The target was the bacterial arabinose 5-phosphate isomerase KdsD.

Target sequence: MSFAPNPRRRPIVPMLGLYPMELSRNLKVDSVSRLDPAPPRAIDVSGTVADAVEEMRTQNVGCLLITERGRVVGIFTERDLLTRVLASGRSLEASVRAVMTESPITVAPKDSVRTAVKRMQKGGYRHLPVVDESGRPVGMLSARRVVHYLVEHFPGLVFNLPPEPDRYPESPEGA

Starting minibinder sequence: LLEQIRRLHRELRAKYDAGTVTPEDFDWFVRMWFHWFRRYRDADIADRDGANRAALDEMVDLLMQMLSMMLDVMEQ

Folding the sequences together gives this model.
Amino acid sequence: MSFAPNPRRRPIVPMLGLYPMELSRNLKVDSVSRLDPAPPRAIDVSGTVADAVEEMRTQNVGCLLITERGRVVGIFTERDLLTRVLASGRSLEASVRAVMTESPITVAPKDSVRTAVKRMQKGGYRHLPVVDESGRPVGMLSARRVVHYLVEHFPGLVFNLPPEPDRYPESPEGA
Amino acid sequence: LLEQIRRLHRELRAKYDAGTVTPEDFDWFVRMWFHWFRRYRDADIADRDGANRAALDEMVDLLMQMLSMMLDVMEQ
Repeated sequence: MSFAPNPRRRPIVPMLGLYPMELSRNLKVDSVSRLDPAPPRAIDVSGTVADAVEEMRTQNVGCLLITERGRVVGIFTERDLLTRVLASGRSLEASVRAVMTESPITVAPKDSVRTAVKRMQKGGYRHLPVVDESGRPVGMLSARRVVHYLVEHFPGLVFNLPPEPDRYPESPEGA
Repeated sequence: LLEQIRRLHRELRAKYDAGTVTPEDFDWFVRMWFHWFRRYRDADIADRDGANRAALDEMVDLLMQMLSMMLDVMEQ
């Protein structure tokens, strides 16, 4: 038995749970590749913090992948620069390996958006490396990109403002 | 904007932690979450000079935390 109708006075067009099902379905079937992840920006693990800062500056990114033999072995962010280098008084000549986050959580292009969301939250980062089967970087997924994707694909879920009546879903005859 | 997202997050977090999210609560949280996602996206696009970056970062963090909680609820 489901709970009685929402006491919070839902909008006039009752969305009888269709939006939760549609959200769940899209997050399970849409892949990371459909989010159009940003190009992966990386430097080799043999580089220094100075090298990482220069690459972040020239590519205008706040998050950089660290590779070894072309495979992702770490991630270095502006927060890491502030907390692990500058606040700690380390030299910019320090090895990026010494200050990077090693073995970051990643996703594959074929992984679902749902998987990516769960991994971002587990890792505590706003960015998630996208790697191929060999561990090579093929993209960088951001939380901002996930949010923009969801808004783009679920415009009907914002019909809590005066919508055109002809834009409602068909009557929920047994949803 | 940020304060309303914080409030929604607090409400969902409380019910999620207590295990008391009903189907009707869940439907309401999904609707409100998308409402605030859209407003976040519009604010994020408008912030061309980065003047509001810290607030926008907190908003997206909260919205993503809520999404993760809602995904867990759907699995139950």

Every structure and every verdict on binding here came from prediction, not measurement.

## Variant 1: E24A

Following E24A, the complex with the target was predicted to be about as stable as before. In the binder's second helix, E24 had only grazed target R10, and alanine made no lasting contact. That marginal encounter probably contributed little. The starting design remained the parent, the best design so far and the basis for the next variant.

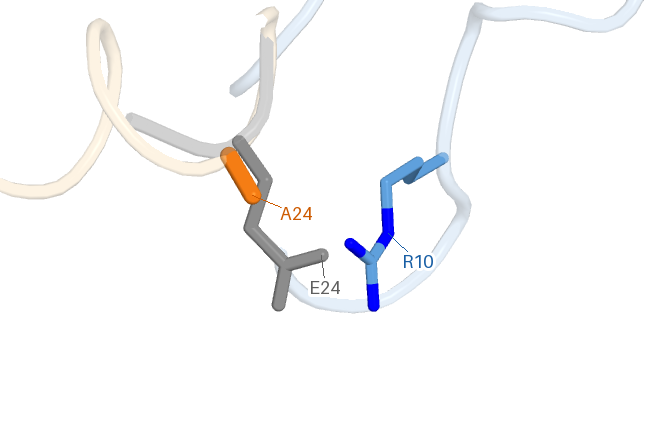
E24A near target R10, with the old binder laid onto the new pose, the old side chain in gray, the new one in orange and the target in blue. The close-ups each come from a single predicted structure, whose polar contacts are dashed; the text counts only contacts that most of the models share.

## Variant 2: D57L

D57L appeared highly beneficial to predicted binding. Both aspartate and leucine at this third-helix position rested against target R126. Arginine has a hydrocarbon stem beneath its charged tip, which may explain why a nonpolar neighbor suited it. The pose also shifted: binder D27 reached target P20, binder V30 reached target L157, and binder W33 moved from target L150 to V147. This variant became the parent.

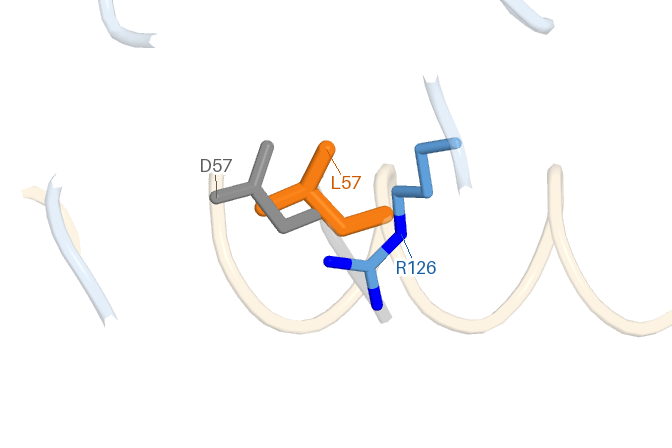
D57L in the binder, beside target R126.

## Variant 3: W36Y

Basically, W36Y left predicted binding where it was. The second-helix tryptophan had no stable partner on the target, and tyrosine merely brushed target P165. Neither ring seemed to do much at the interface, and the parent was kept.

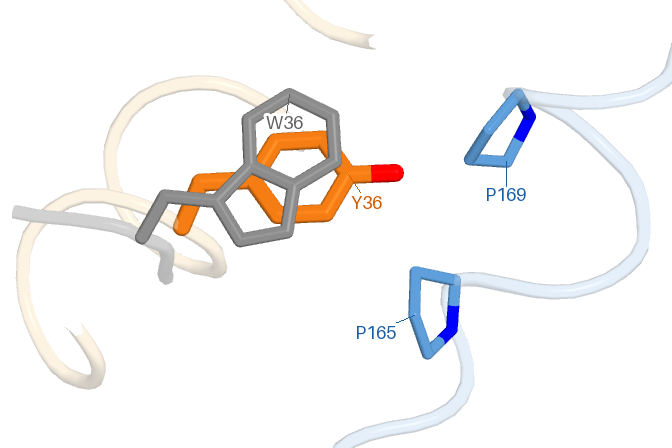
W36Y in the binder, with target P165 and P169.

## Variant 4: E75D

Following E75D, the modelled complex was far less stable. Near the end of the binder's third helix, E75 had lain against target K28 and R114 and formed a salt bridge with R114. Aspartate made salt bridges to both but lost the packing, and the pose shifted. Since it keeps the charge and is one methylene shorter, reach probably mattered here. The edit was dropped.

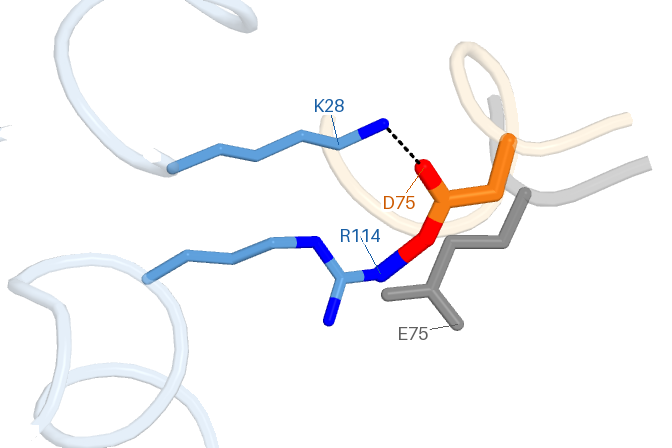
E75D in the binder, with target K28 and R114.

## Variant 5: P23R

P23R appeared very detrimental to predicted binding. The proline, early in the second helix, had only skimmed target P20, and arginine found no steady partner. The binder moved, and its D27 and V30 left target P20 and L157. Proline often suits the start of a helix, so its role may have been structural. The parent stood.

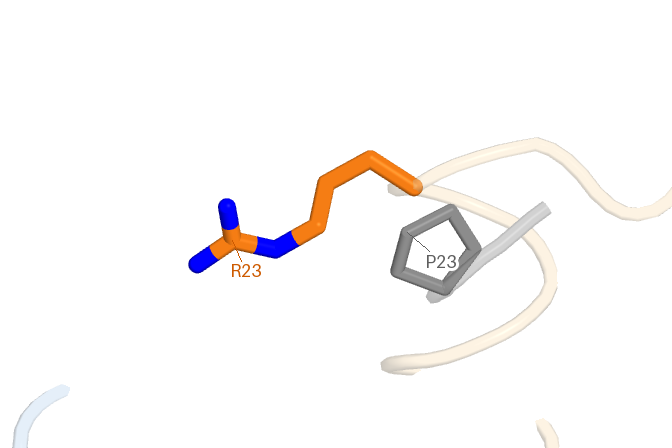
P23R, with the old binder laid onto the new pose and no target residue close enough to draw.

## Variant 6: R31E

R31E pushed predicted binding sharply downward. In the second helix, R31 had leaned on target Y19 and L161; with glutamate there, the binder could not be placed reliably. Arginine's long chain and flat cationic tip can suit an aromatic neighbor, and a shorter acid may have been a poor substitute. The edit was not kept.

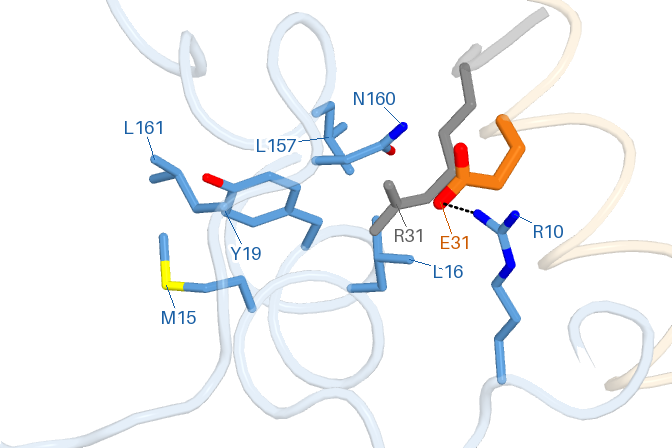
R31E in the binder, among target residues including R10, Y19 and L161.

## Variant 7: P23Y/D27I/Q65L

Following P23Y/D27I/Q65L, the complex was predicted to be less stable. In the binder's second helix, Y23 settled against target P20, and I27 against target Y19, P20 and L157. In its third, L65 kept glutamine's contact with target Q121. However, binder F26 lost target P20 and binder V60 lost target V147, so the new packing may have displaced useful contacts. No single edit could be blamed, and none was retained.

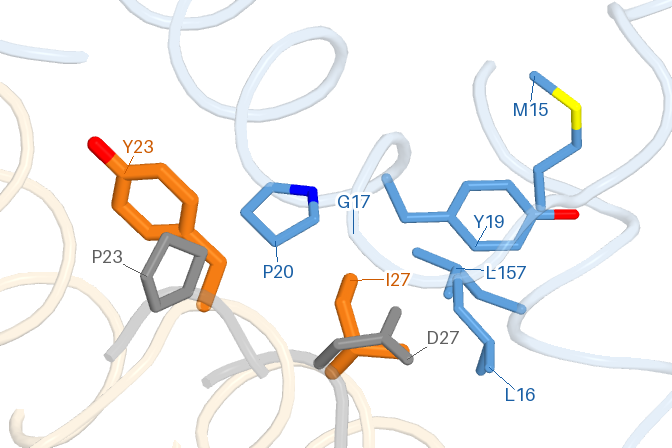
D27I and P23Y in the binder, with target residues including Y19, P20 and L157.

## Variant 8: E11V

E11V appeared detrimental to computed binding. In the first helix, E11 had made no persistent contact, whereas valine met target Y168. The pose shifted, bringing binder R7 to target Y168 and binder D25 and W28 to target P169, while binder D27, V30 and W33 lost contacts. The gains near the target's C-terminus apparently did not repay those losses, and the parent was unchanged.

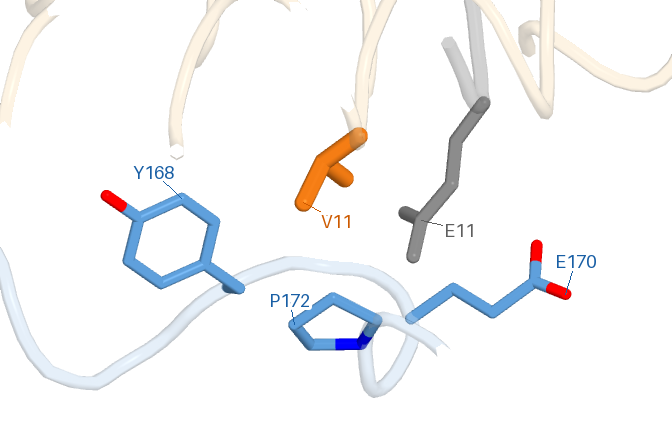
E11V in the binder, with target Y168, E170 and P172.

## Variant 9: Q65H/L67W/M70L

Q65H/L67W/M70L drove predicted binding far downward. Along the parent's third helix, Q65 had touched target Q121, L67 target L23, and M70 target P20, L23 and S24. The variant had no trustworthy pose. A bulky tryptophan might have crowded the surface around target L23, but its effect could not be separated from the others. All three edits were discarded.

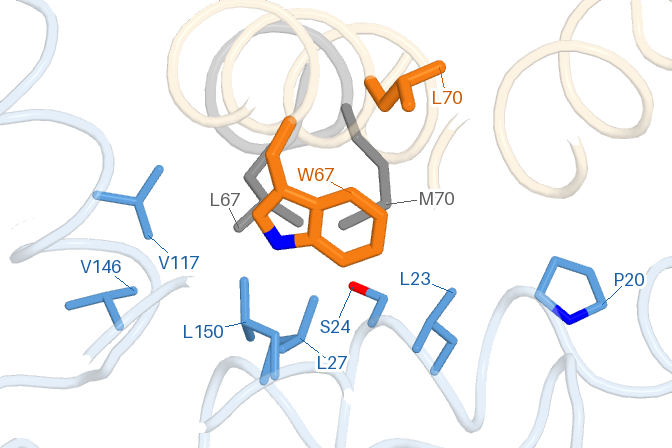
L67W and M70L in the binder, with target residues including P20, L23, S24 and V117.

## Variant 10: H35V

Following H35V, the predicted complex was much less stable. The second-helix histidine had rested on target L161, which the shorter valine scarcely reached. The binder also moved, its W33 trading target V147 for L150. Lost reach, or valine's weak preference for helices, could have contributed. The parent was kept.

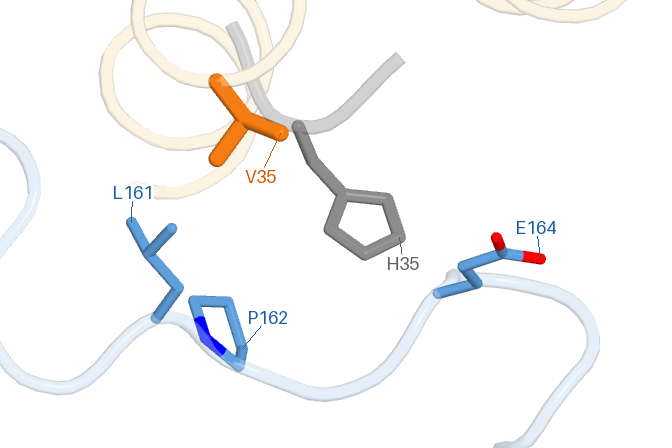
H35V in the binder, with target L161, P162 and E164.

## Variant 11: L63F

L63F appeared harmful to predicted binding. Both side chains at this third-helix position met target L150. With phenylalanine present, binder F34 lost its own contact with that residue, although binder L67 gained target V117. The larger ring may have competed with binder F34 for space, and leucine stayed.

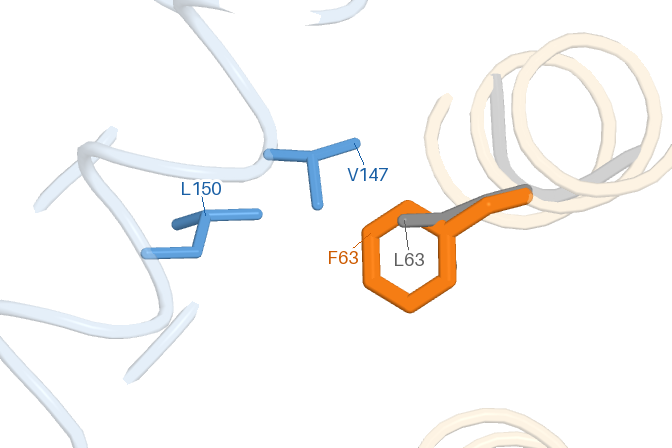
L63F in the binder, beside target V147 and L150.

## Variant 12: D27R/W28Y/M70L

Basically, D27R/W28Y/M70L sent predicted binding steeply downward. Binder position 27 exchanged packing against target P20 for a glancing contact with target Y19, and position 28 exchanged target R167 for a faint touch on target Y168. Binder L70 kept target P20 and L23 but lost S24. With contact thinner at every edited site, any of them could have been responsible. The parent stood.

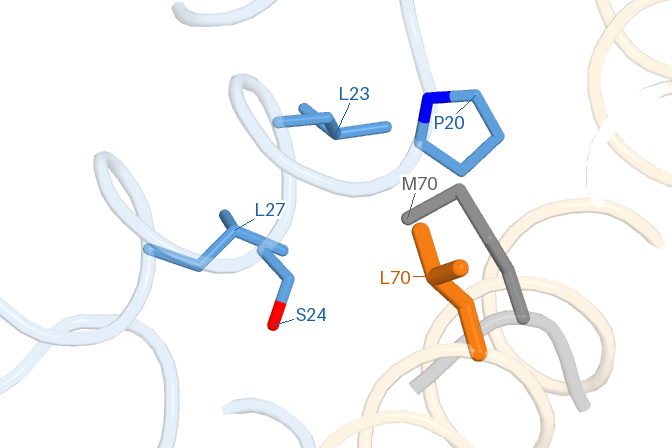
M70L in the binder, with target P20, L23, S24 and L27.

## Variant 13: D27N/D61Y/M74Q

Following D27N/D61Y/M74Q, the complex was computed to be far less stable. Binder N27 only grazed target Y19 and P20. In the third helix, D61Y removed a salt bridge to target R126 and put no steady contact in its place, while M74Q kept target S24 but gave up P20 and M21. The losses of charge pairing and nonpolar packing were both plausible causes. None of the edits was kept.

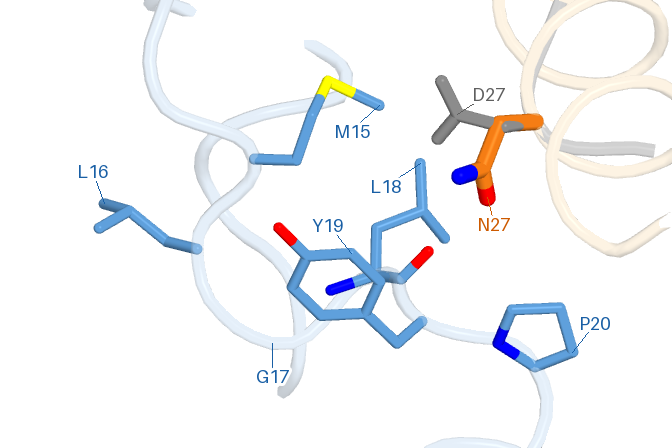
D27N in the binder, beside the target stretch from M15 to P20.

## Variant 14: E11Y/Q65T/L71E

E11Y/Q65T/L71E appeared severely detrimental to predicted binding, and no dependable pose emerged. In the parent, E11 had lacked a steady partner, Q65 had met target Q121, and the third-helix L71 had sat among target S24, L27, R114 and V117. Burying a charge beside those leucine and valine side chains could be costly, though L71E was not tested alone. The variant was set aside.

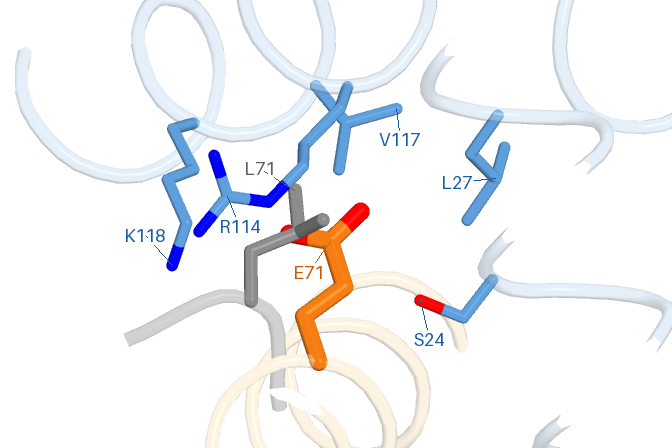
L71E in the binder, with target S24, L27, R114, V117 and K118.

## Variant 15: F37A

F37A pushed predicted binding strongly upward. The second-helix phenylalanine had pressed against target V147, whereas alanine hardly reached target V147 and V151, so the local contacts did not explain the gain. The pose shifted, however: binder W33 gained target L150 and binder F34 gained target L23 and F154, while binder D27, V30 and V60 lost contacts. Removing one ring may have let the neighboring rings seat better. This variant became the parent, carrying D57L with it.

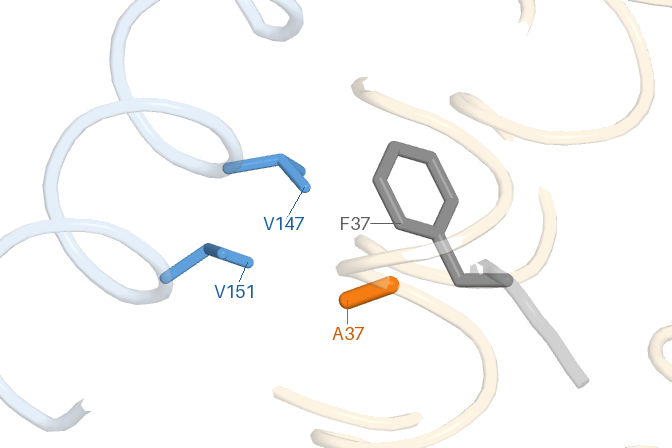
F37A in the binder, with target V147 and V151.

## Variant 16: F26L/W36Y/L71A

Following F26L/W36Y/L71A, the modelled complex was more stable. Binder L26 kept the contact with target P20, and binder Y36 stayed clear of the target. Binder L71 had packed against target L27, R114 and V117, but alanine only brushed the first two. Meanwhile binder D27 regained target P20, and binder V30 gained target Y19 and L23.

Smaller side chains may have allowed a closer fit. W36Y had been neutral in an earlier parent, but the credit here could not be divided. All three edits were carried forward.

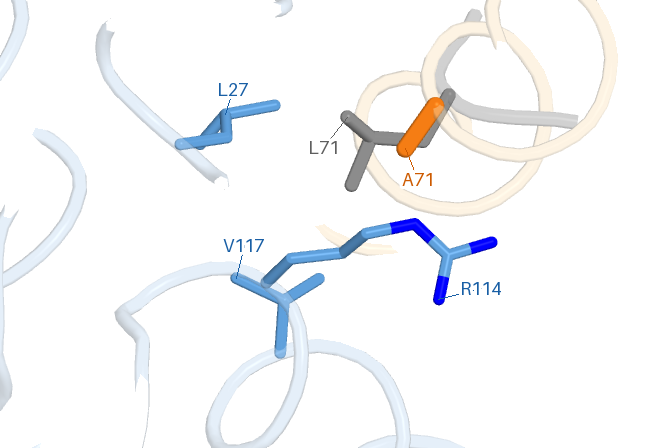
L71A in the binder, with target L27, R114 and V117.

## Variant 17: D27L/F34V/L63F

D27L/F34V/L63F appeared very damaging to predicted binding, leaving the binder's placement uncertain. In the parent, D27 had contacted target L16 and P20, F34 had lain against target L23, L150 and F154, and L63 had met target V147. Valine probably could not cover the ring's hydrophobic patch, but L63F had already fared worse alone, and D27L may also have contributed. The parent was retained.

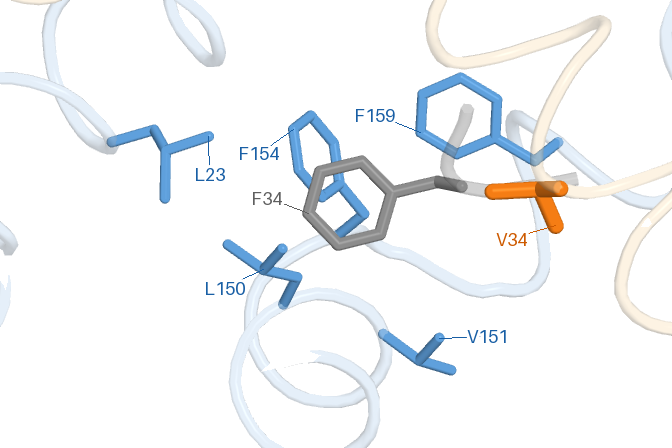
F34V in the binder, with target L23, L150, V151, F154 and F159.

## Variant 18: Y40W

Basically, Y40W moved predicted binding neither up nor down. The second-helix tyrosine had rested on target V147, and tryptophan extended that contact to target R144 and H148. Binder V60 also regained target V147. The broader contact brought no clear benefit, for reasons the structure did not reveal, so tyrosine stayed.

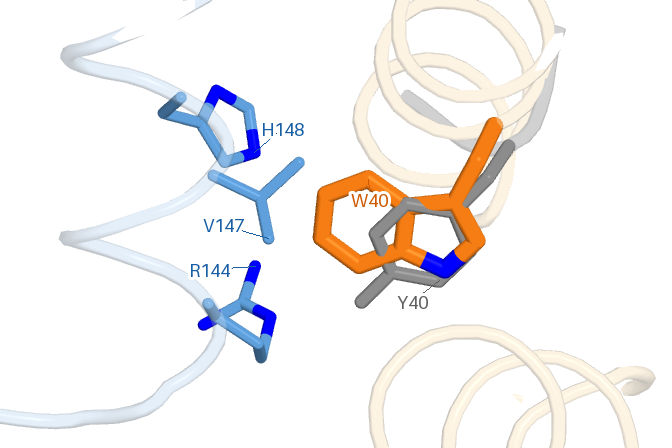
Y40W in the binder, with target R144, V147 and H148.

## What the predictions favored

The best design was variant 16, which carried F26L/W36Y/F37A/D57L/L71A. Its interface was modelled with confidence, and its predicted binding was far better than the starting design's.

Final sequence: LLEQIRRLHRELRAKYDAGTVTPEDLDWFVRMWFHYARRYRDADIADRDGANRAALLEMVDLLMQMLSMMADVMEQ

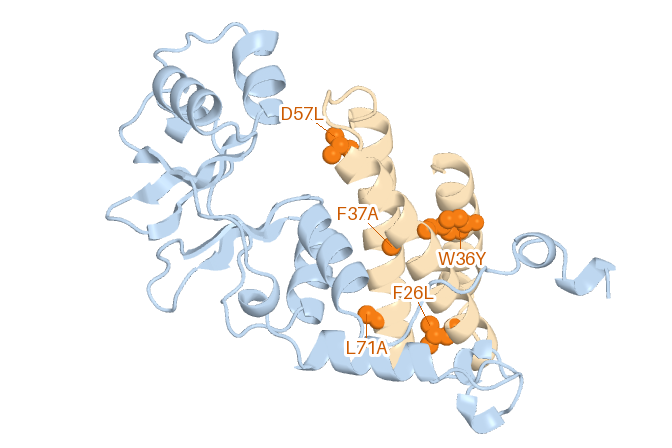
The whole final complex, with the target in pale blue, the binder in pale orange and side chains that differ from the start as orange spheres.

The predictions favored a nonpolar face built from the binder's second and third helices. Aromatic W33 and F34, with aliphatic L63, M64 and L67, covered target L23, V117, V147, L150 and F154. Binder L26, V30 and M74 gathered around target P20, and leucine was much preferred to aspartate at binder position 57, against target R126.

Around that face, acidic side chains met the target's positive charges: binder D44 paired with target R144, D61 with target R126, D72 with target R114 and K118, and E75 with target K28 and R114. Of these, only E75 was edited alone, and the longer acid was strongly favored. Single edits also supported keeping binder E11, P23, R31 and H35.

More bulk was no guarantee of better predicted binding. Alanine was favored at binder position 37 and, alongside other edits, accommodated at 71. Grouped edits suggested caution about shrinking binder F34, enlarging L67, replacing D27 or M70, or placing an acid at 71. More directly, the predictions favored avoiding phenylalanine at binder positions 37 and 63, where smaller side chains suited the target helix bearing V147 and L150.